The binder covered a patch of an Actinomycetota serine acetyltransferase made of short strands and glycine-rich loops, with a helical stretch along one side. Small nonpolar side chains and exposed backbone made up much of that surface, with aromatic and charged residues toward its edges.

Target sequence: MSTSWERWKADRAVYPPRAWLSEPGYWAVWVYRFGAWTLEPDGARVAKRLLWPAAFALHVFMKAFVSIEIPFTCDIGPGFRVFHQGTIVLGGGIRIGARCRLRQGVTIGVAERGGAVPVLGDDVFLGVNAVVLGPVTIGDGATVAAGAVVMKDVEPGTVVGGVPAKVIRGRSMAASG

The starting design was a 63-residue minibinder: DDDDDDERALVIRFDDEYGPLYVYYIVLFVKNDQIVERKRISVPADKADDMSPDQLVELAEKQ

Nothing was measured in a lab, so every structure and every effect described here is a computer prediction. Each variant was built on the running best and compared with it. Mutations are always in the binder, and target residues are identified as such.

The first variant was L10I+I12E+E17Y+R38E. On the binder's first strand, L10 had rested on target M151, and I12 on target T107, G109 and L133. Loop residue E17 had hydrogen-bonded to target T73, and R38, on the third strand, to target T107 and the backbone of G105 and N129. Predicted affinity was far lower, and the model could not place the binder reliably. Burying a carboxylate at 12 and facing backbone oxygens with another at 38 were plausible causes, though the four mutations could not be separated.

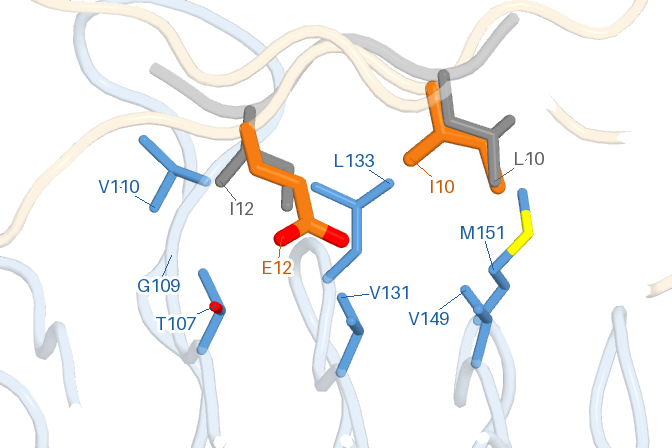
I12E and L10I, overlaid on the earlier pose near target T107, L133 and M151, with old side chains gray, new ones orange and target residues blue. The close-ups each come from a single predicted structure, whose polar contacts are dashed; the description keeps to bonds found in a majority of the models.

L21G+R38K paired a loop leucine that had no consistent target contact with the hydrogen-bonding arginine. The computed effect was about neutral. G21 stayed clear of the target, and K38 kept only the bond to the backbone of target G105. A positively charged donor seemed adequate there even with fewer partners, but the starting design remained the running best.

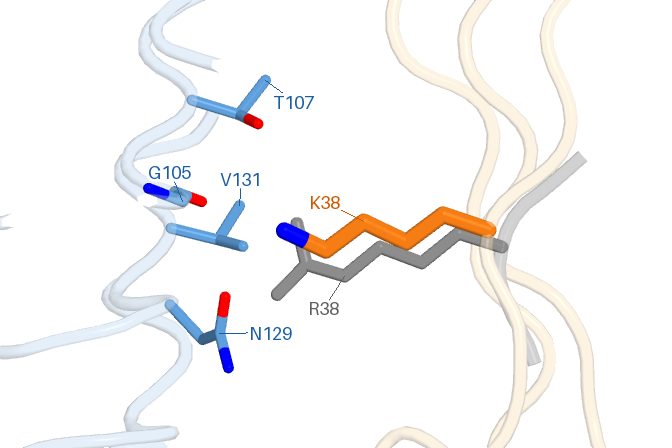
R38K beside target G105, T107 and N129.

Next came R13W+L28R+R38K+R40V. R13 had paired backbone to backbone with target V110 and lain against target E112 and R113. L28, on the second strand, had touched target V131, and R40, on the third, had formed a salt bridge with target E69. This set was computed to be strongly unfavorable, with no dependable bound structure. Since R38K had already been tolerated, suspicion fell on the bulky tryptophan, the new charge beside a valine, or the lost salt bridge.

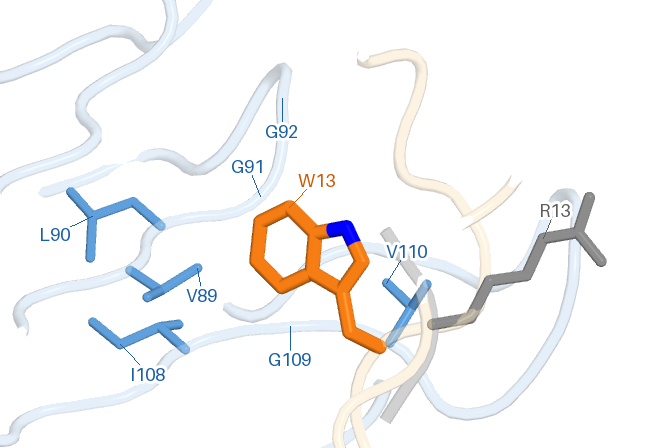
R13W overlaid on the earlier pose, with target V89, L90, G109 and V110.

Y24D+L28V altered the second strand, where Y24 had made no lasting contact and L28 had leaned on target V131. By the model, this variant was more likely to bind, and it became the running best. D24 formed a salt bridge with target K63, while V28 no longer reached the target. The new charge pair may have helped, as may valine's preference for strands, but neither mutation was tested alone.

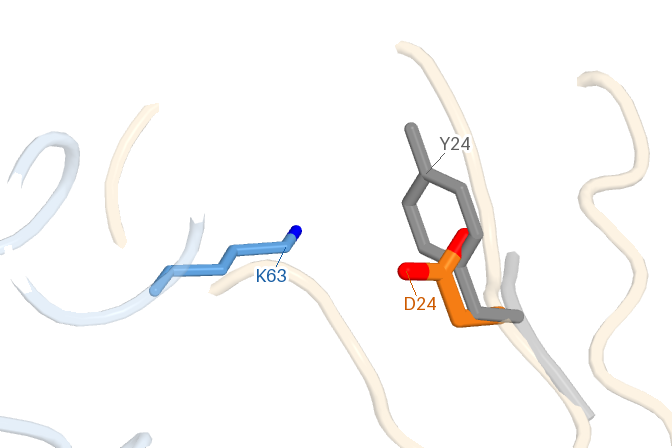
Y24D and target K63.

R13K+D49V changed two residues near target R113. Binder R13 had lain against it despite their like charges, and D49, in the first helix, had made a salt bridge to it. The pair was expected to hurt. K13 kept the backbone bond to target V110, but neither new residue touched target R113, and binder D24 lost its salt bridge. Binder V11 and P53 gained contacts with target E112, which apparently did not make up for the lost charge pairs.

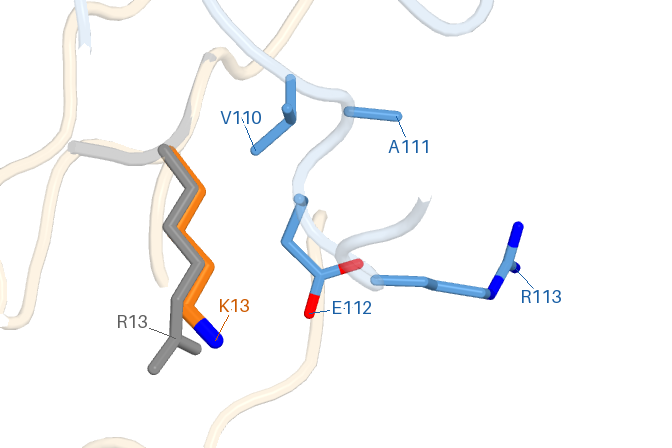
R13K beside target V110, E112 and R113.

D33P replaced an aspartate in the loop between the second and third strands, where it had only grazed target V163. Predicted affinity dropped. Proline brushed target G162 and V163, so the contacts offered little explanation. Its ring restricts the backbone and removes an amide hydrogen, which may have suited the turn poorly.

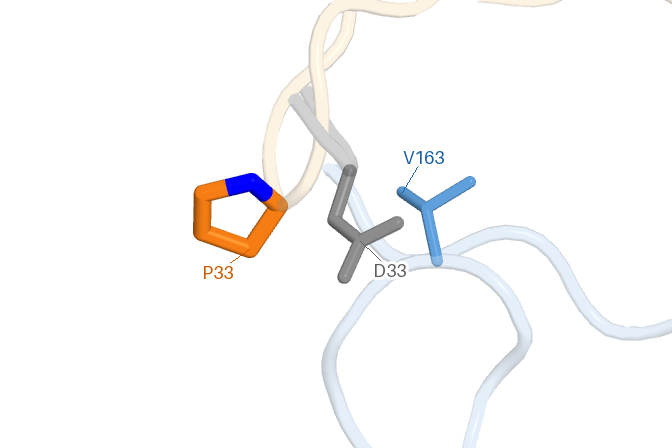
D33P near target V163.

Y18D mutated a loop tyrosine that had rested against W52 in the target's helical stretch. The model made this variant less likely to bind. Aspartate scarcely reached the tryptophan, and the likely cost was trading a broad aromatic face for a short, charged group that prefers water.

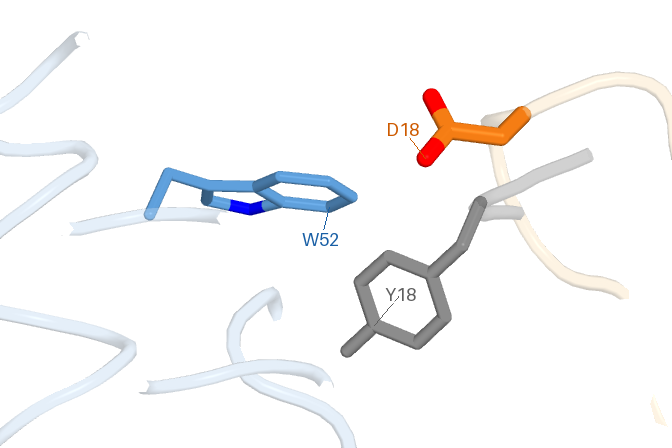
Y18D beside target W52, with the old binder overlaid on the new pose.

L10Y+F14Y+I26L+I35V touched all three strands. L10 had covered target V149 and M151, while F14 had nestled among target V89, L90, G91, T107, I108 and G109. I26 had met target V89, and I35 target V149. The combination was computed to be unfavorable.

Y14 kept only target V89 and T107, Y10 shifted to target M151 and V163, L26 moved to target T107, and V35 hardly made contact. Binder R38 also lost its bond to target T107, although D15 gained a backbone bond to target G92. A hydroxyl fitting poorly in the phenylalanine's site was one reasonable reading, but the whole interface had adjusted.

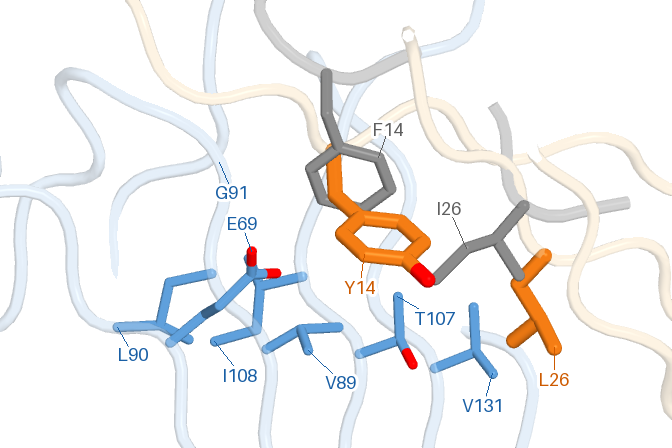
F14Y and I26L among target V89, L90, G91 and T107.

D33E lengthened the loop aspartate that skimmed target V163. Predicted affinity was essentially unchanged, and the mutation was not kept. Glutamate made the same faint contact, and binder R38 picked up another hydrogen bond to target N129. The contrast with proline suggested that backbone freedom mattered more at 33 than side-chain length.

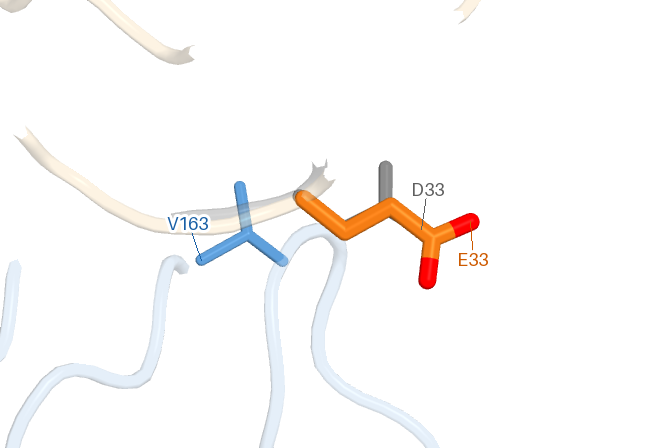
D33E near target V163.

R38G removed the side chain that had bonded to target T107 and the backbone of G105 and N129. It was expected to hurt severely, and no reliable complex emerged. As a lone mutation, it showed how much the prediction depended on this position. Glycine probably cost both the hydrogen bonds and some stability of the strand.

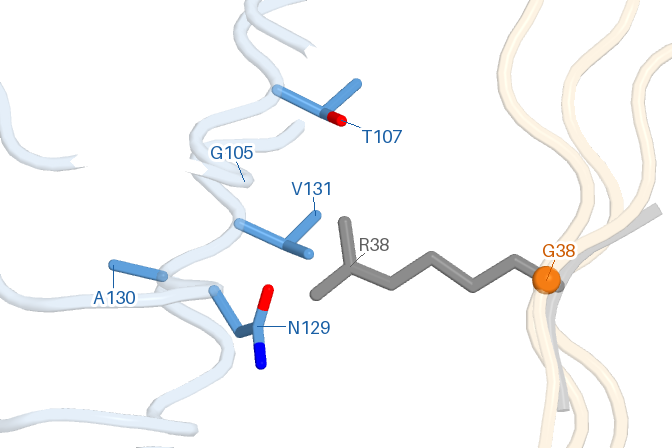
R38G beside target G105, T107 and N129.

F14W+Y18F exchanged two aromatics, F14 in its site between target V89 and G109, and Y18 against target W52. The variant was far less likely to bind, by the model, which found no convincing placement for it. Tryptophan may have been too large for a site lined with glycine backbone, though a role for the missing hydroxyl at 18 could not be excluded.

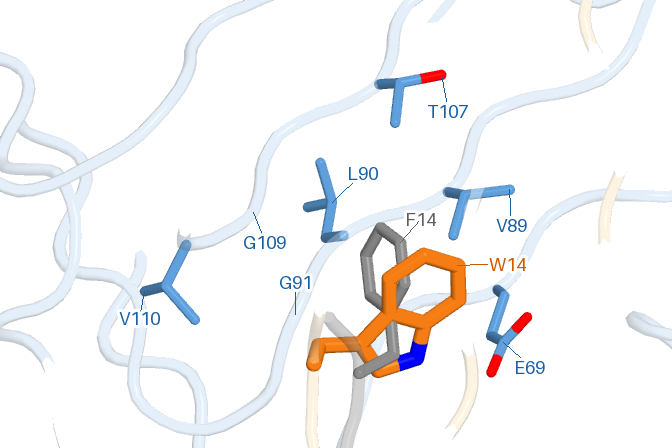
F14W among target V89, G91, T107 and G109.

I12L swapped isomers at the first-strand position that had contacted target T107, G109 and L133. It was computed to be favorable and was carried forward. Leucine kept target G109 and L133 but exchanged T107 for V131. Branching one carbon farther from the backbone seemed to put its methyl groups on a more hydrophobic part of the surface.

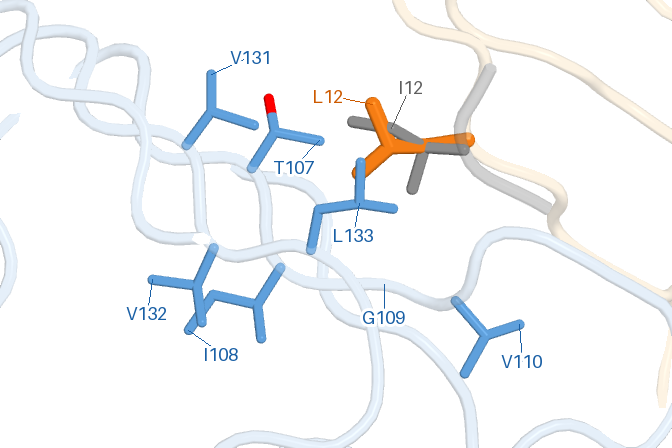
I12L with target T107, G109, V131 and L133.

L12I+R40Y took that leucine back off target V131 and replaced the arginine that had paired with target E69, close to target K63. Predicted affinity fell sharply. I12 resumed its old contacts, and Y40 only skimmed target K63 and E69. Binder D24 now sat near target E69, like charge against like, and R38 stopped resting on target N129. Undoing I12L presumably explained part of the drop, and losing the positive charge at 40 probably added to it.

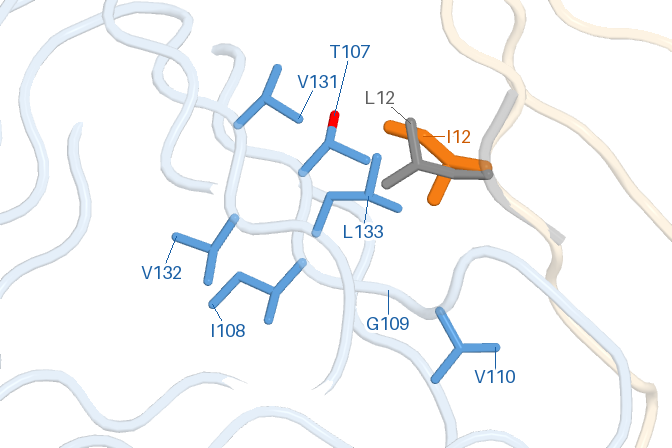
L12I with target T107, G109, V131 and L133.

G19F+E37A+R38K+P53N included three residues with no regular target contact: G19 in a loop, E37 on the third strand and P53 in the second helix. R38 had bonded to target G105 and T107 and lain against N129. The set was expected to help, and all four mutations entered the running best.

F19 reached target F56, extending the aromatic contact beside binder Y18. K38 donated hydrogen bonds to target T107 and the backbone of G105 and N129, while A37 and N53 stayed off the target. The added ring was an attractive explanation, since R38K had appeared in a neutral variant earlier, but no mutation was isolated.

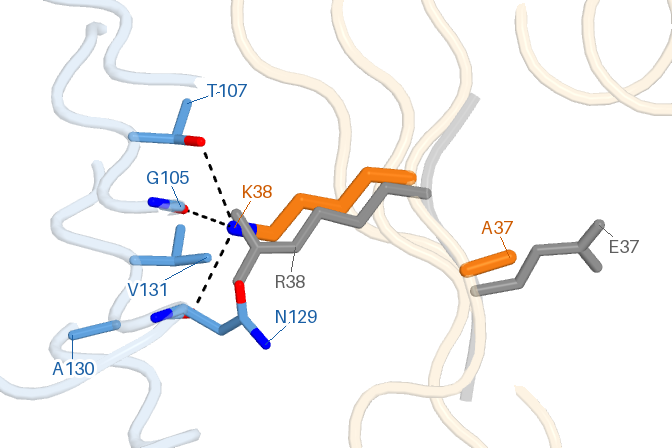
R38K and E37A, with target G105, T107 and N129.

D6N+L10F changed a loop aspartate that was off the interface and the leucine lying on target V149 and M151. The model saw no real difference, so the running best stood. N6 remained uninvolved, while F10 spread onto target L133 and V163 as well. The site evidently had room for a ring, but wider contact brought no predicted gain.

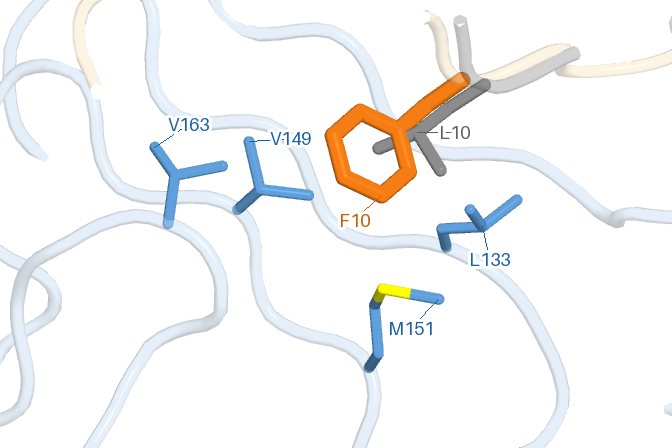
L10F against target L133, V149, M151 and V163.

L12Y put an aromatic where leucine had fitted against target G109, V131 and L133. This was computed to be highly unfavorable, and the binder had no trustworthy bound position. A rigid ring with a polar tip was probably too much for a shallow site that had accepted leucine and isoleucine.

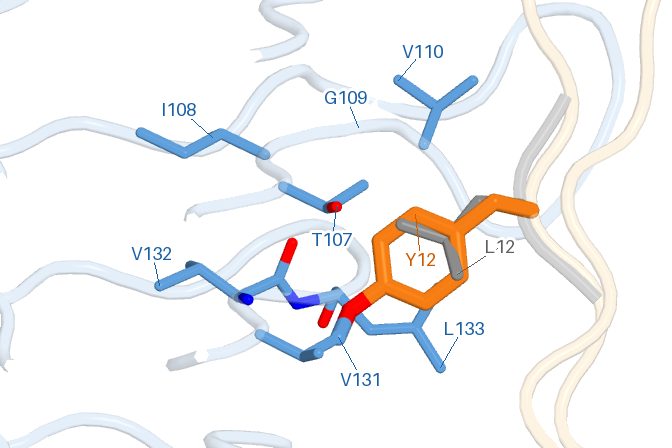
L12Y beside target G109, V131 and L133.

In R8F+R13F+Y18H+I26Y, the first-strand arginines had hydrogen-bonded to the target backbone, R8 at V163 and R13 at V110. Y18 had covered target W52 and F56, and I26 target V89 and T107. Predicted affinity was much lower. Neither new phenylalanine held a contact, H18 kept only target W52, and Y26 only target V89.

Binder F19 also left target F56, I35 left target G147, and K38 lost its bond to target N129. Binder D24 paired with target K63 again, to little apparent benefit. Because any of these side chains could in principle keep the backbone pairing at 13, its loss suggested that the strand had shifted.

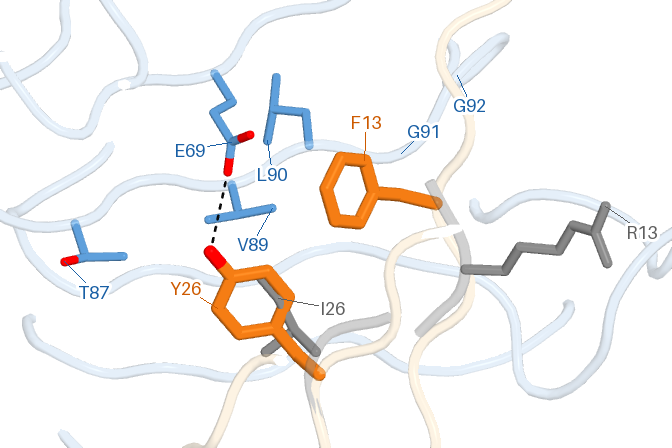
R13F and I26Y near target E69, V89 and G91, with the old binder overlaid on the new pose.

N32G changed an asparagine in the loop after the second strand that had no stable contact with the target. It was expected neither to help nor to hurt and was not adopted. G32 just brushed target V163, consistent with a peripheral turn position that accepted glycine easily.

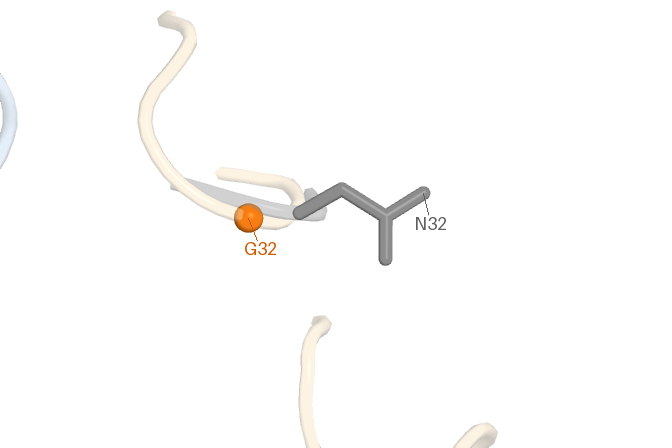
N32G, with no target residue close enough to be drawn.

R13W+Y18M replaced the arginine lying along target E112 and R113 and the tyrosine on target W52 and F56. By the model, binding was much less likely. W13 kept the backbone bond to target V110 and spread from there to G114. M18 left target W52 for a spot against F56, H59 and F72, and binder D16 came close to the like-charged target E69. Losing the ring on the tryptophan could have contributed, as with Y18D, but the plentiful new contacts did not explain so large a decline.

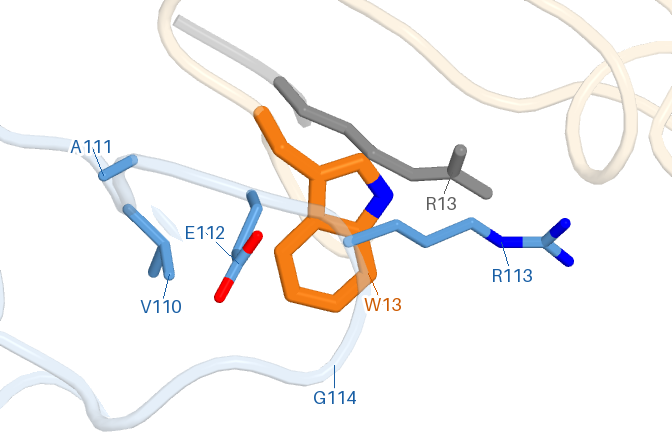
R13W along target V110, E112, R113 and G114.

The best design overall carried I12L+G19F+Y24D+L28V+E37A+R38K+P53N. It had a confidently modelled interface and a far higher predicted affinity than the start, although the salt bridge from binder D24 to target K63 was absent from its structure.

Final sequence: DDDDDDERALVLRFDDEYFPLYVDYIVVFVKNDQIVAKKRISVPADKADDMSNDQLVELAEKQ

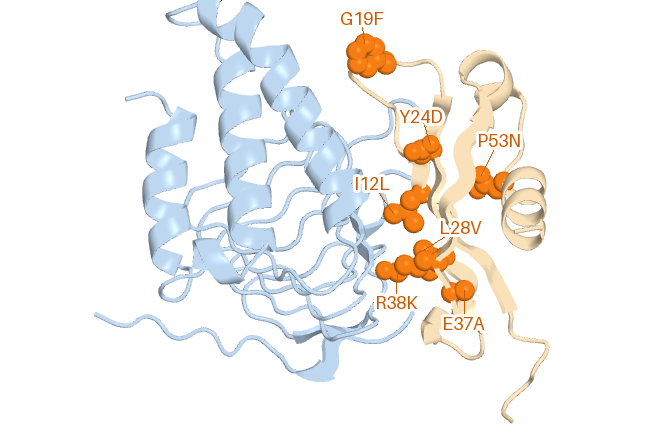
The final complex, with the target pale blue, the binder pale orange and side chains that differ from the start as orange spheres.

For this target, the predictions favored a binder strand paired with the target backbone at V110 and carrying closely fitted hydrophobic side chains. Leucine was preferred at binder 12, over target G109, V131 and L133, and phenylalanine at 14, between target V89 and G109. Position 10 took leucine or phenylalanine over target V149 and M151. Tyrosine at 18 suited target W52 and F56, and phenylalanine at 19 may have reinforced it.

Around that core, the model favored lysine or arginine at binder 38 as a donor to target G105, T107 and N129. With less certainty, because they only changed alongside other mutations, it favored keeping R8 and R13, along with R40 opposite target E69 and D49 opposite target R113. The clearest things to avoid were tyrosine at 12, aspartate at 18, proline at 33 and glycine at 38. Larger aromatics at 13 or 14 and acids at 12 or 38 appeared only in combinations predicted to bind less well.